# Designing a nanobody against a RelE/ParE family toxin

The target is a type II toxin-antitoxin system RelE/ParE family toxin from Actinomycetota, or possibly one domain of it.

Target sequence: MTADEPYQIVVARSAARAIAEELPEFVATAVVETITGPLLSDPRRLGAALRNELEGLWSLRRDAYRVVYRIDDARREVVVLRVGHRREVYRPA

Starting nanobody, numbered sequentially like the target: QVQLVESGGGLVQPGRSLRLSCAASGYTFAIILMAWYRQAPGKQRELVASINILGSANYADSVKGRFTISRDNGKNTVYLQMNSLKPEDTAVYYCNVDHSPYWGQGTQVTVSS

This is the structural model for those sequences.
């Protein structure tokens, strides 16, 4: 069943920059390992659906940091939109 | 249009070295994981090495200590330095990015006397 195939990862440039330059090293390492592996196997289990103005998006947690992503089942993609501190990552850009 | 162009293959004697390059172009998103795969005649494509945006690399057991993967994030280019080549390394080598279903034409590496 094609709906059960692993997802591909797509990462916005700003999210990739945050991973490479703005996170503590151990958090960045954990985030990269998660988004290139377990997140793609079961993106709904590893994160939580967001509500209200963020409806349709998902968030997973690493210490004080969050990865905000969208799940596109038709394209089999997980799209990472933002990575940052929990106090900042949900604010409008 | 996204494109992957592998280069650097050739015919070499056992024990010699080759350096492969792969340039990724047309990407509007960041590339987190770059990898080299190889496929010998009659075999399935297998992972050779991968490297993530943080510079952390992983290798197949059969190439550890002989091959080194590296990347230039500014150029979206991944390299494979292949030392101490053996006949069993003979294959078409492909690069891949972010587990994409898109593949280039690959570059042939032949290790023979």
């Amino acid at each position: 069943m094609t709906a059960d195939e692993p997802y591909q990862i797509v990462v916005a440039r700003s999210a990739a920059r945050a991973i490479a330059e703005e996170l503590p090293e151990f958090v960045a390492t954990a985030v990269v390992e998660t988004i290139t592996g377990p997140l793609l196997s079961d993106p709904r289990r590893l994160g939580a659906a967001l509500r209200n103005e963020l409806e349709g998006l998902w968030s997973l947690r690493r210490d004080a940091y969050r990865v905000v992503y969208r799940i596109d089942d038709a394209r089999r993609e997980v799209v990472v939109l933002r990575v940052g501190h929990r106090r900042e990552v949900y604010r409008p850009a | 249009q996204v494109q992957l162009v592998e280069s650097g293959g050739g015919l070499v004697q056992p024990g010699r070295s080759l350096r492969l390059s792969c340039a990724a172009s047309g990407y509007t998103f960041a590339i987190i994981l770059m990898a080299w795969y190889r496929q010998a005649p009659g075999k399935q494509r297998e992972l050779v090495a991968s490297i993530n945006i943080l510079g952390s690399a992983n290798y197949a057991d059969s190439v550890k200590g002989r091959f080194t993967i590296s990347r230039d994030n500014g150029k979206n280019t991944v390299y494979l330095q292949m030392n101490s080549l053996k006949p069993e390394d003979t294959a078409v080598y492909y690069c891949n990015v972010d587990h994409s279903p898109y593949w280039g034409q690959g570059t042939q590496v032949t290790v023979s006397s």

All structures, and all judgments of whether binding rises, falls or holds, are computed rather than measured.

## 1. D98I

Q: Binder D98, in CDR3, rests against target I9. What does isoleucine do here?

A: Predicted binding is improved, and this mutant becomes the template, the best design so far on which new replacements are made. I98 only grazes target I9 and T36, but binder I32, L54 and H99 gain contacts with target I35, I19 and P6, respectively, while binder P101 loosens from target Q8. Removing a charge beside a hydrophobic residue may be the benefit.

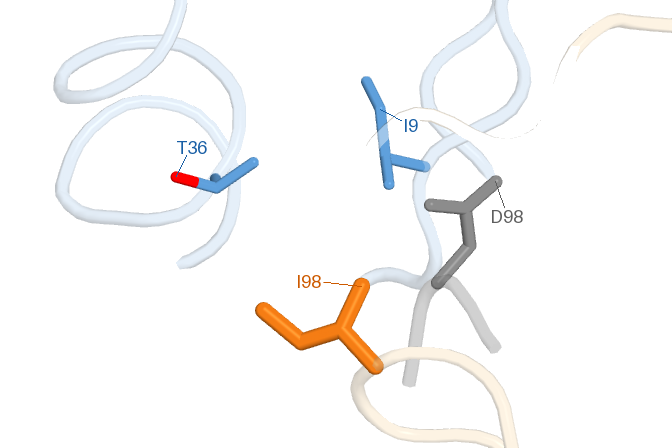
D98I beside target I9 and T36, with the old side chain gray, the new one orange and target residues blue. Dashes in these pictures mark polar contacts in a single prediction; the description keeps to bonds found in a majority of the models.

## 2. T28R and P101V

Q: Binder T28, in CDR1, brushes target R13, and binder P101, in CDR3, brushes target Q8. How do T28R and P101V fare together?

A: The calculation disfavors the pair, so the template stays. R28 still only skims target R13, V101 has no lasting contact, and binder H99 loses its hydrogen bond to the backbone of target Y7. Repulsion between the arginines or loss of proline's rigidity could be responsible.

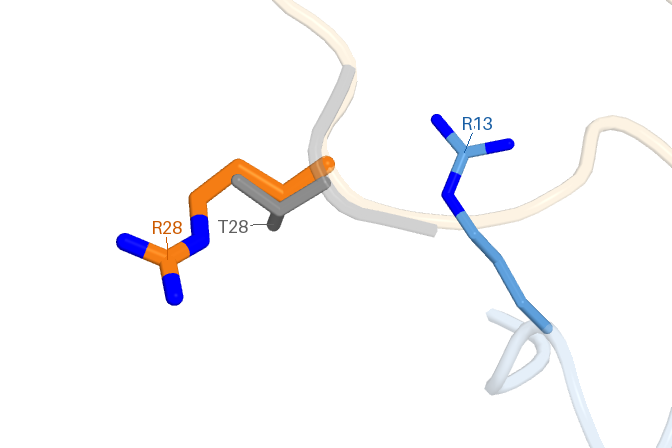
T28R beside target R13.

## 3. I32V and P101H

Q: Binder I32, in CDR1, nestles among target I9, V11, I35 and T36, while binder P101 just reaches target Q8. What follows from I32V with P101H?

A: The result is a predicted loss, and neither replacement is kept. The mutant cannot be placed reliably on the target, so no new contacts explain the result or separate the two effects.

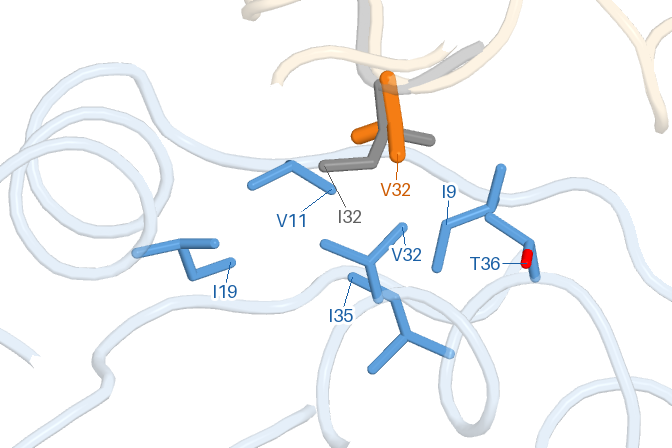
I32V among target I9, V11, I19, V32, I35 and T36.

## 4. N52Y

Q: Binder N52, in CDR2, lies against V32 on a target helix. What happens with tyrosine?

A: N52Y is expected to reduce affinity greatly and is dropped. No trustworthy arrangement of the complex emerges. One possibility is that the large ring is hard to accommodate without disturbing the rest of the interface.

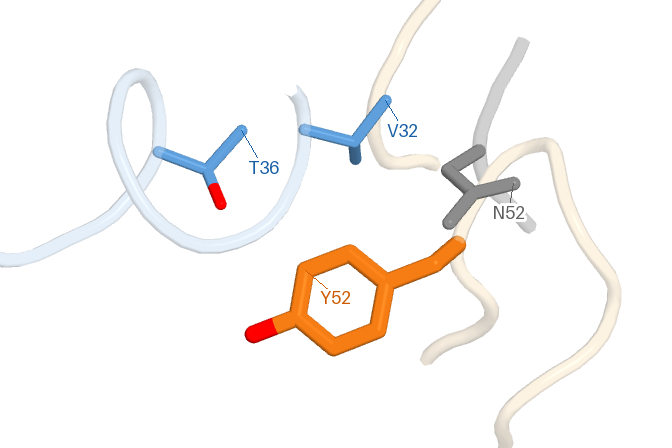
N52Y beside target V32 and T36.

## 5. F29I

Q: Binder F29, in CDR1, covers target V10, V11 and A12, where a strand runs into a loop. How does isoleucine compare?

A: Predicted binding is reduced, and the template keeps F29. The mutant's position on the target is uncertain. Both residues are hydrophobic, so shape may matter: a flat ring could cover this strand better than a branched chain.

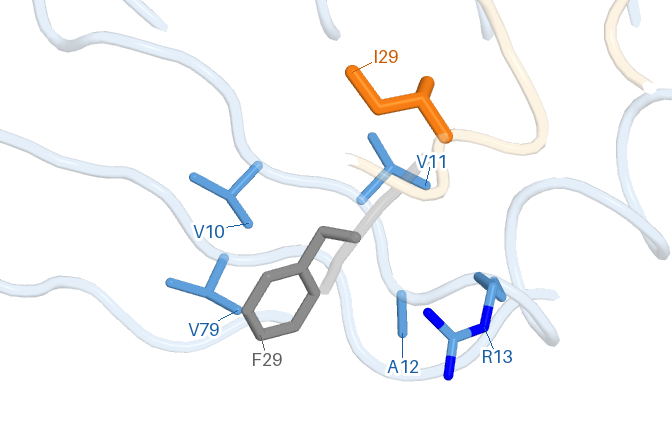
F29I laid onto the earlier design's pose, with target V10, V11, A12, R13 and V79.

## 6. T28E and F29Y

Q: Binder T28 lightly meets target R13, and binder F29 lies over target V10, V11 and A12. What do T28E and F29Y do together?

A: They bring a predicted gain, and both enter the template. E28 makes a backbone hydrogen bond to target R13, and Y29 rests on target V10 and V11. Binder H99 gives up target P6 and Y7, instead packing against target I9, pairing backbones with it and hydrogen bonding to the backbone of target T36. The added bonds may explain the gain, though neither replacement can be credited alone.

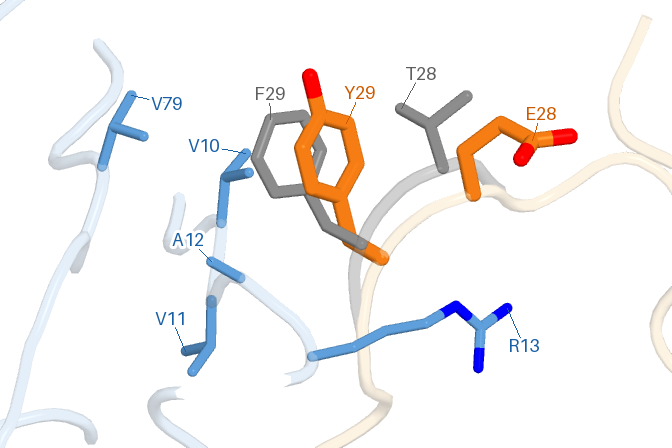
F29Y and T28E with target V10, V11, A12, R13 and V79.

## 7. L54F

Q: Binder L54, in CDR2, sits against the target's helical residues I19, A28 and V32. What is the effect of phenylalanine?

A: The calculation strongly disfavors it, and L54 stays. The modelled complex is too uncertain to supply contacts. The patch is hydrophobic, but it may lack room for a rigid ring.

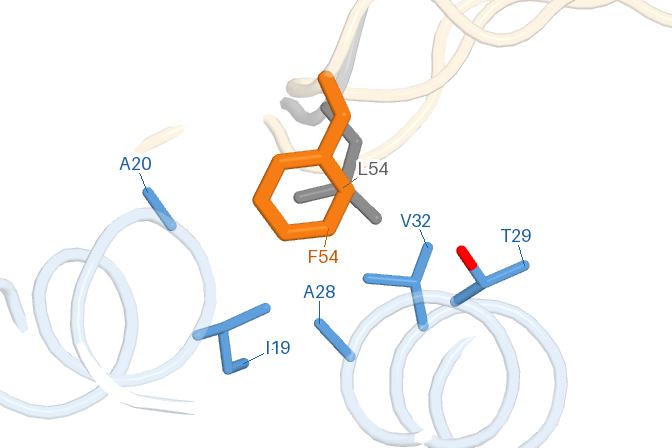
L54F near target I19, A20, A28, T29 and V32.

## 8. L54T and P101K

Q: Binder L54 contacts target I19, A28 and V32, and binder P101 grazes target Q8. How does a mutant with L54T and P101K fare?

A: Predicted binding falls sharply, leaving the template as it is. No dependable placement is found. Threonine may be too short and polar for leucine's patch, although the lysine could also contribute.

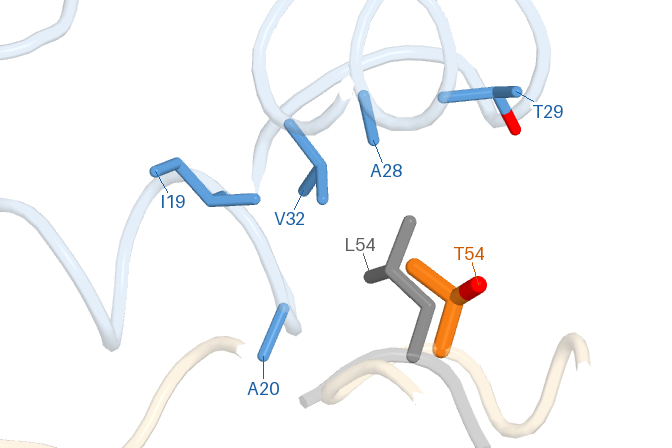
L54T near target I19, A20, A28, T29 and V32.

## 9. Y29N and I32V

Q: Binder Y29 lies on target V10 and V11, and binder I32 on target V11 and T36. What comes of combining Y29N and I32V?

A: There is a large predicted loss, and both are discarded. The new residues keep those partners, and binder V32 adds target I35. Binder H99, however, shifts toward target P6, losing its contacts with target I9 and its hydrogen bond to target T36. Smaller CDR1 side chains may alter how CDR3 is seated.

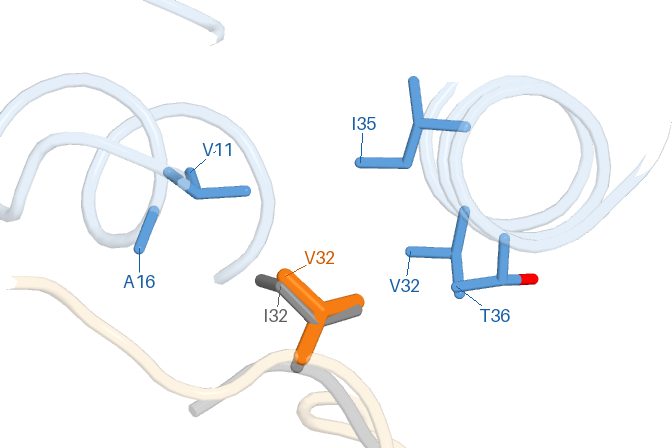
I32V with target V11, A16, V32, I35 and T36.

## 10. H99G

Q: Binder H99, in CDR3, touches target I9, T36 and L40 and hydrogen bonds to the backbones of the first two. What does glycine do here?

A: H99G is expected to reduce affinity substantially and is not kept. The nanobody has no convincing position on the target. Glycine removes the side chain and makes loops more flexible, and either effect could be costly.

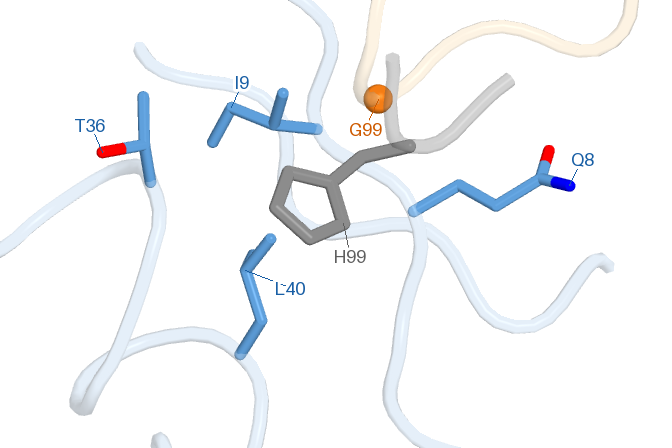
H99G with target Q8, I9, T36 and L40.

## 11. I32V

Q: Binder I32 bridges target V11 and T36. What does valine do as the only replacement?

A: Predicted binding is greatly reduced, so the template retains I32. Binder V32 holds on to target V11 but no longer reaches target T36. In this template, isoleucine's extra carbon appears to supply important packing against the helix.

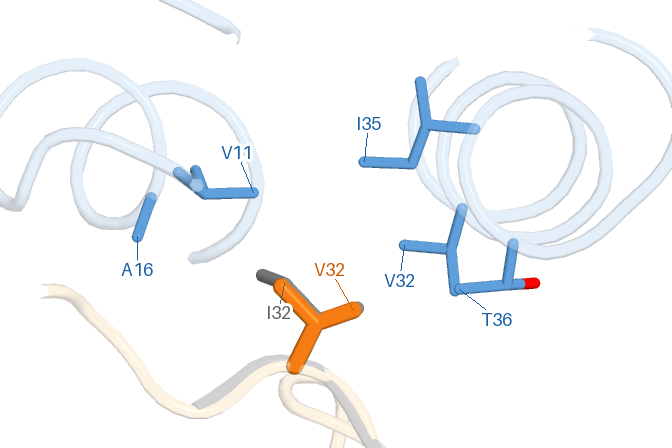
I32V beside target V11, A16, V32, I35 and T36.

## 12. E28I

Q: Binder E28 makes a backbone hydrogen bond to target R13. What happens when isoleucine takes its place?

A: Predicted binding is essentially unchanged, and E28 remains in the template. I28 makes the same bond. This suggests that the backbone does the work here, and that glutamate's charge adds little despite the nearby arginine.

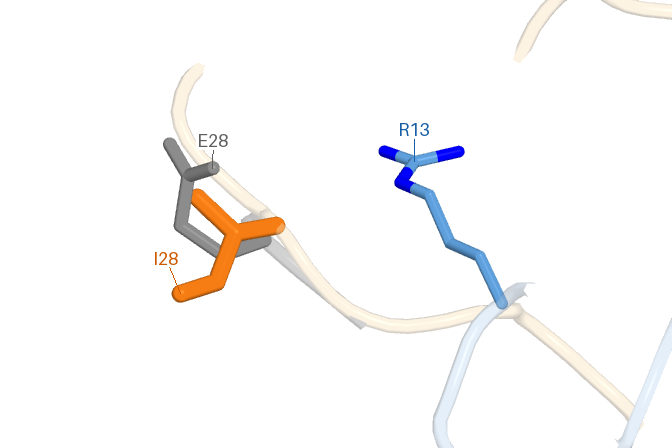
E28I beside target R13.

## 13. I98N

Q: Binder I98 now makes only glancing contact with target I9. How does asparagine compare?

A: The calculation favors I98N, which joins the template. N98 packs against target I9, pairs backbones with it and adds another hydrogen bond to its backbone. Binder A30 gains packing on target V11. In exchange, binder Y27 and H99 lose backbone bonds to target R13 and I9, respectively, and binder I53 leaves target A16. A neutral amide probably suits this strand's polar backbone better than aspartate or isoleucine does.

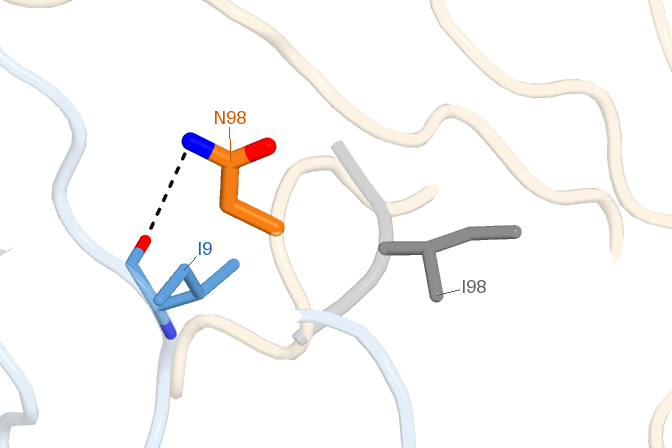
I98N beside target I9.

## 14. N98L and S100Y

Q: Binder N98 packs against and hydrogen bonds to target I9, while binder S100, also in CDR3, skims target Q8. What do N98L and S100Y bring?

A: The predicted loss is large, and the template stands. L98 contacts target I9, T36 and L40 without asparagine's hydrogen bonds, and Y100 hardly engages target Q8. Binder Y29, I32 and L54 gain packing, but binder A30 loses packing on target V11 and binder H99 loses its bond to target T36. The added hydrophobic contact seems not to repay the lost bonds, though S100Y may share the blame.

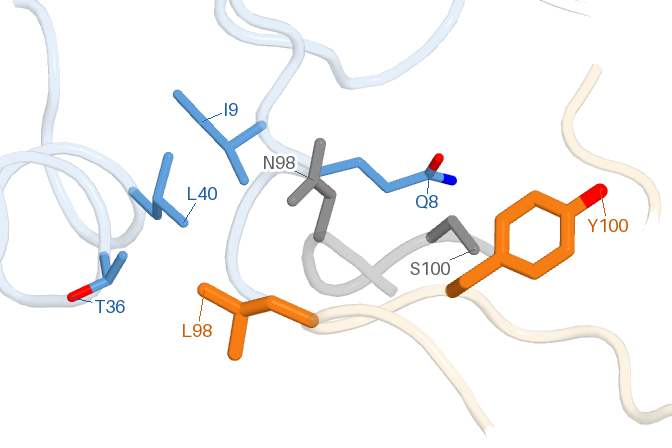
N98L and S100Y with target Q8, I9, T36 and L40.

## 15. H99E

Q: Binder H99 now leans on target L40 and hydrogen bonds to the backbone of target T36. What is the effect of glutamate?

A: H99E is expected to reduce affinity and is set aside. E99 only brushes target Q8, T36 and L40, and binder N98 loses its backbone pairing with target I9. A carboxylate cannot donate a hydrogen bond and is probably a poor neighbor for leucine.

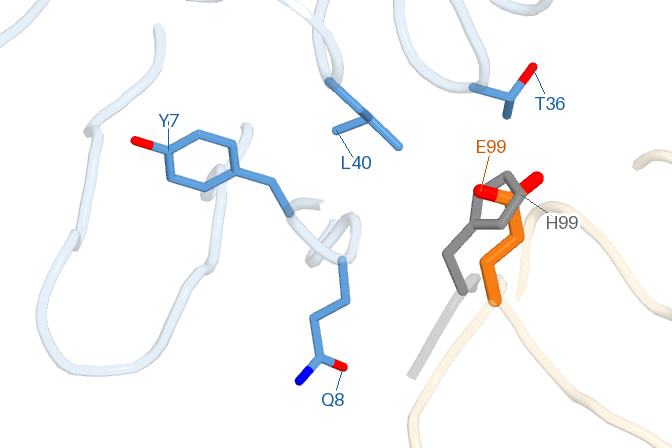
H99E with target Y7, Q8, T36 and L40.

## 16. I32V and H99Y

Q: Binder I32 touches target V11, V32 and T36, and binder H99 meets target L40 and the backbone of target T36. How do I32V and H99Y fare together?

A: Predicted binding is improved, and the mutant becomes the template. Y99 keeps the hydrogen bond to the backbone of target T36 and spreads across target Q8, T36 and L40. Binder V32 contacts only target V11. Since valine alone is strongly disfavored in mutant 11, tyrosine may compensate for its shorter reach. However, position 98 also differs between those mutants, and H99Y is not tested alone.

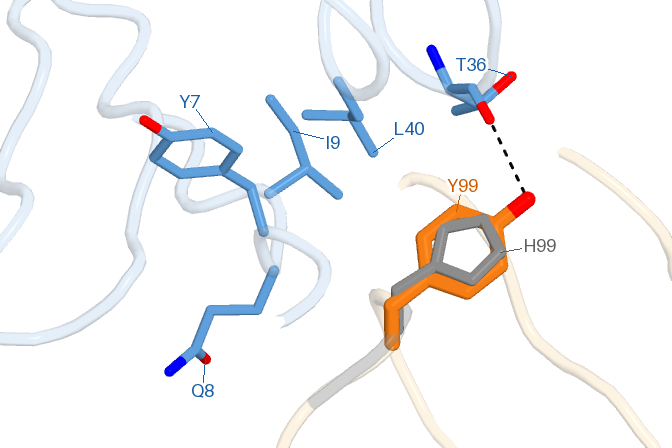
H99Y with target Y7, Q8, I9, T36 and L40.

## 17. N52Y and L54Q

Q: Binder N52 rests on target V32, and binder L54 on target A28 and V32. What follows from N52Y with L54Q?

A: The pair is strongly disfavored by the calculation and is not adopted. Both positions keep their partners. Y52 adds target E33 and T36, hydrogen bonding to the latter, Q54 bonds to target T29, and binder I53 gains target A16, I19 and A20. Meanwhile, binder N98 loses its hydrogen bonds to target I9, and binder Y99 leaves target Q8. CDR2 may be gaining contact at the expense of more valuable CDR3 interactions.

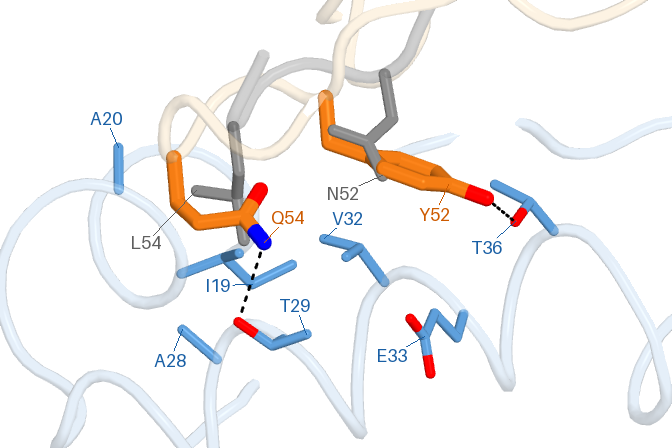
L54Q and N52Y with target I19, A20, A28, T29, V32, E33 and T36.

## The final design and what the target wants

The best design overall is mutant 16: QVQLVESGGGLVQPGRSLRLSCAASGYEYAIVLMAWYRQAPGKQRELVASINILGSANYADSVKGRFTISRDNGKNTVYLQMNSLKPEDTAVYYCNVNYSPYWGQGTQVTVSS

It carries T28E, F29Y, I32V, D98N and H99Y, and its predicted binding is greatly improved over the start, with a confidently modelled interface.

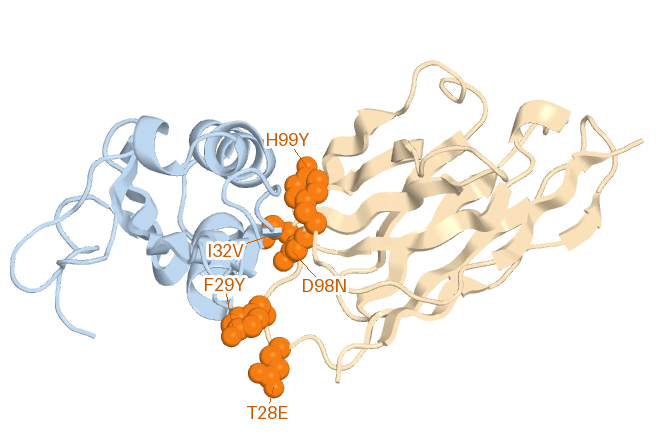
The whole final complex, with the target pale blue, the binder pale orange and side chains that differ from the start as orange spheres.

The predictions favor a binder that hydrogen bonds along the target's Q8 to V11 strand while covering the neighboring helices. Binder A30 and N98 pair backbones with target V11 and I9, and binder Y27 and E28 make backbone bonds to target R13. Position 28 accepts glutamate or isoleucine, whereas position 98 does best with a neutral amide.

Aromatic side chains are favored at binder position 29, over target V10, and at position 99, where the ring lies against target L40 and offers a hydrogen bond to the backbone of target T36. Binder positions 32 and 33 supply aliphatic packing against target V11 and T36, with valine at 32 favored only alongside N98 and Y99. In CDR2, the predictions prefer the compact N52 against target V32 and the aliphatic L54 against target A28 and V32.

They disfavor aromatic bulk at binder positions 52 and 54, loss of the ring at 29 or 99, and acidic residues at 98 or 99. Replacements of binder P101 appear only in disfavored pairs, so keeping proline is the cautious choice. Extra contacts elsewhere are not expected to pay when they cost the hydrogen bonds to target I9.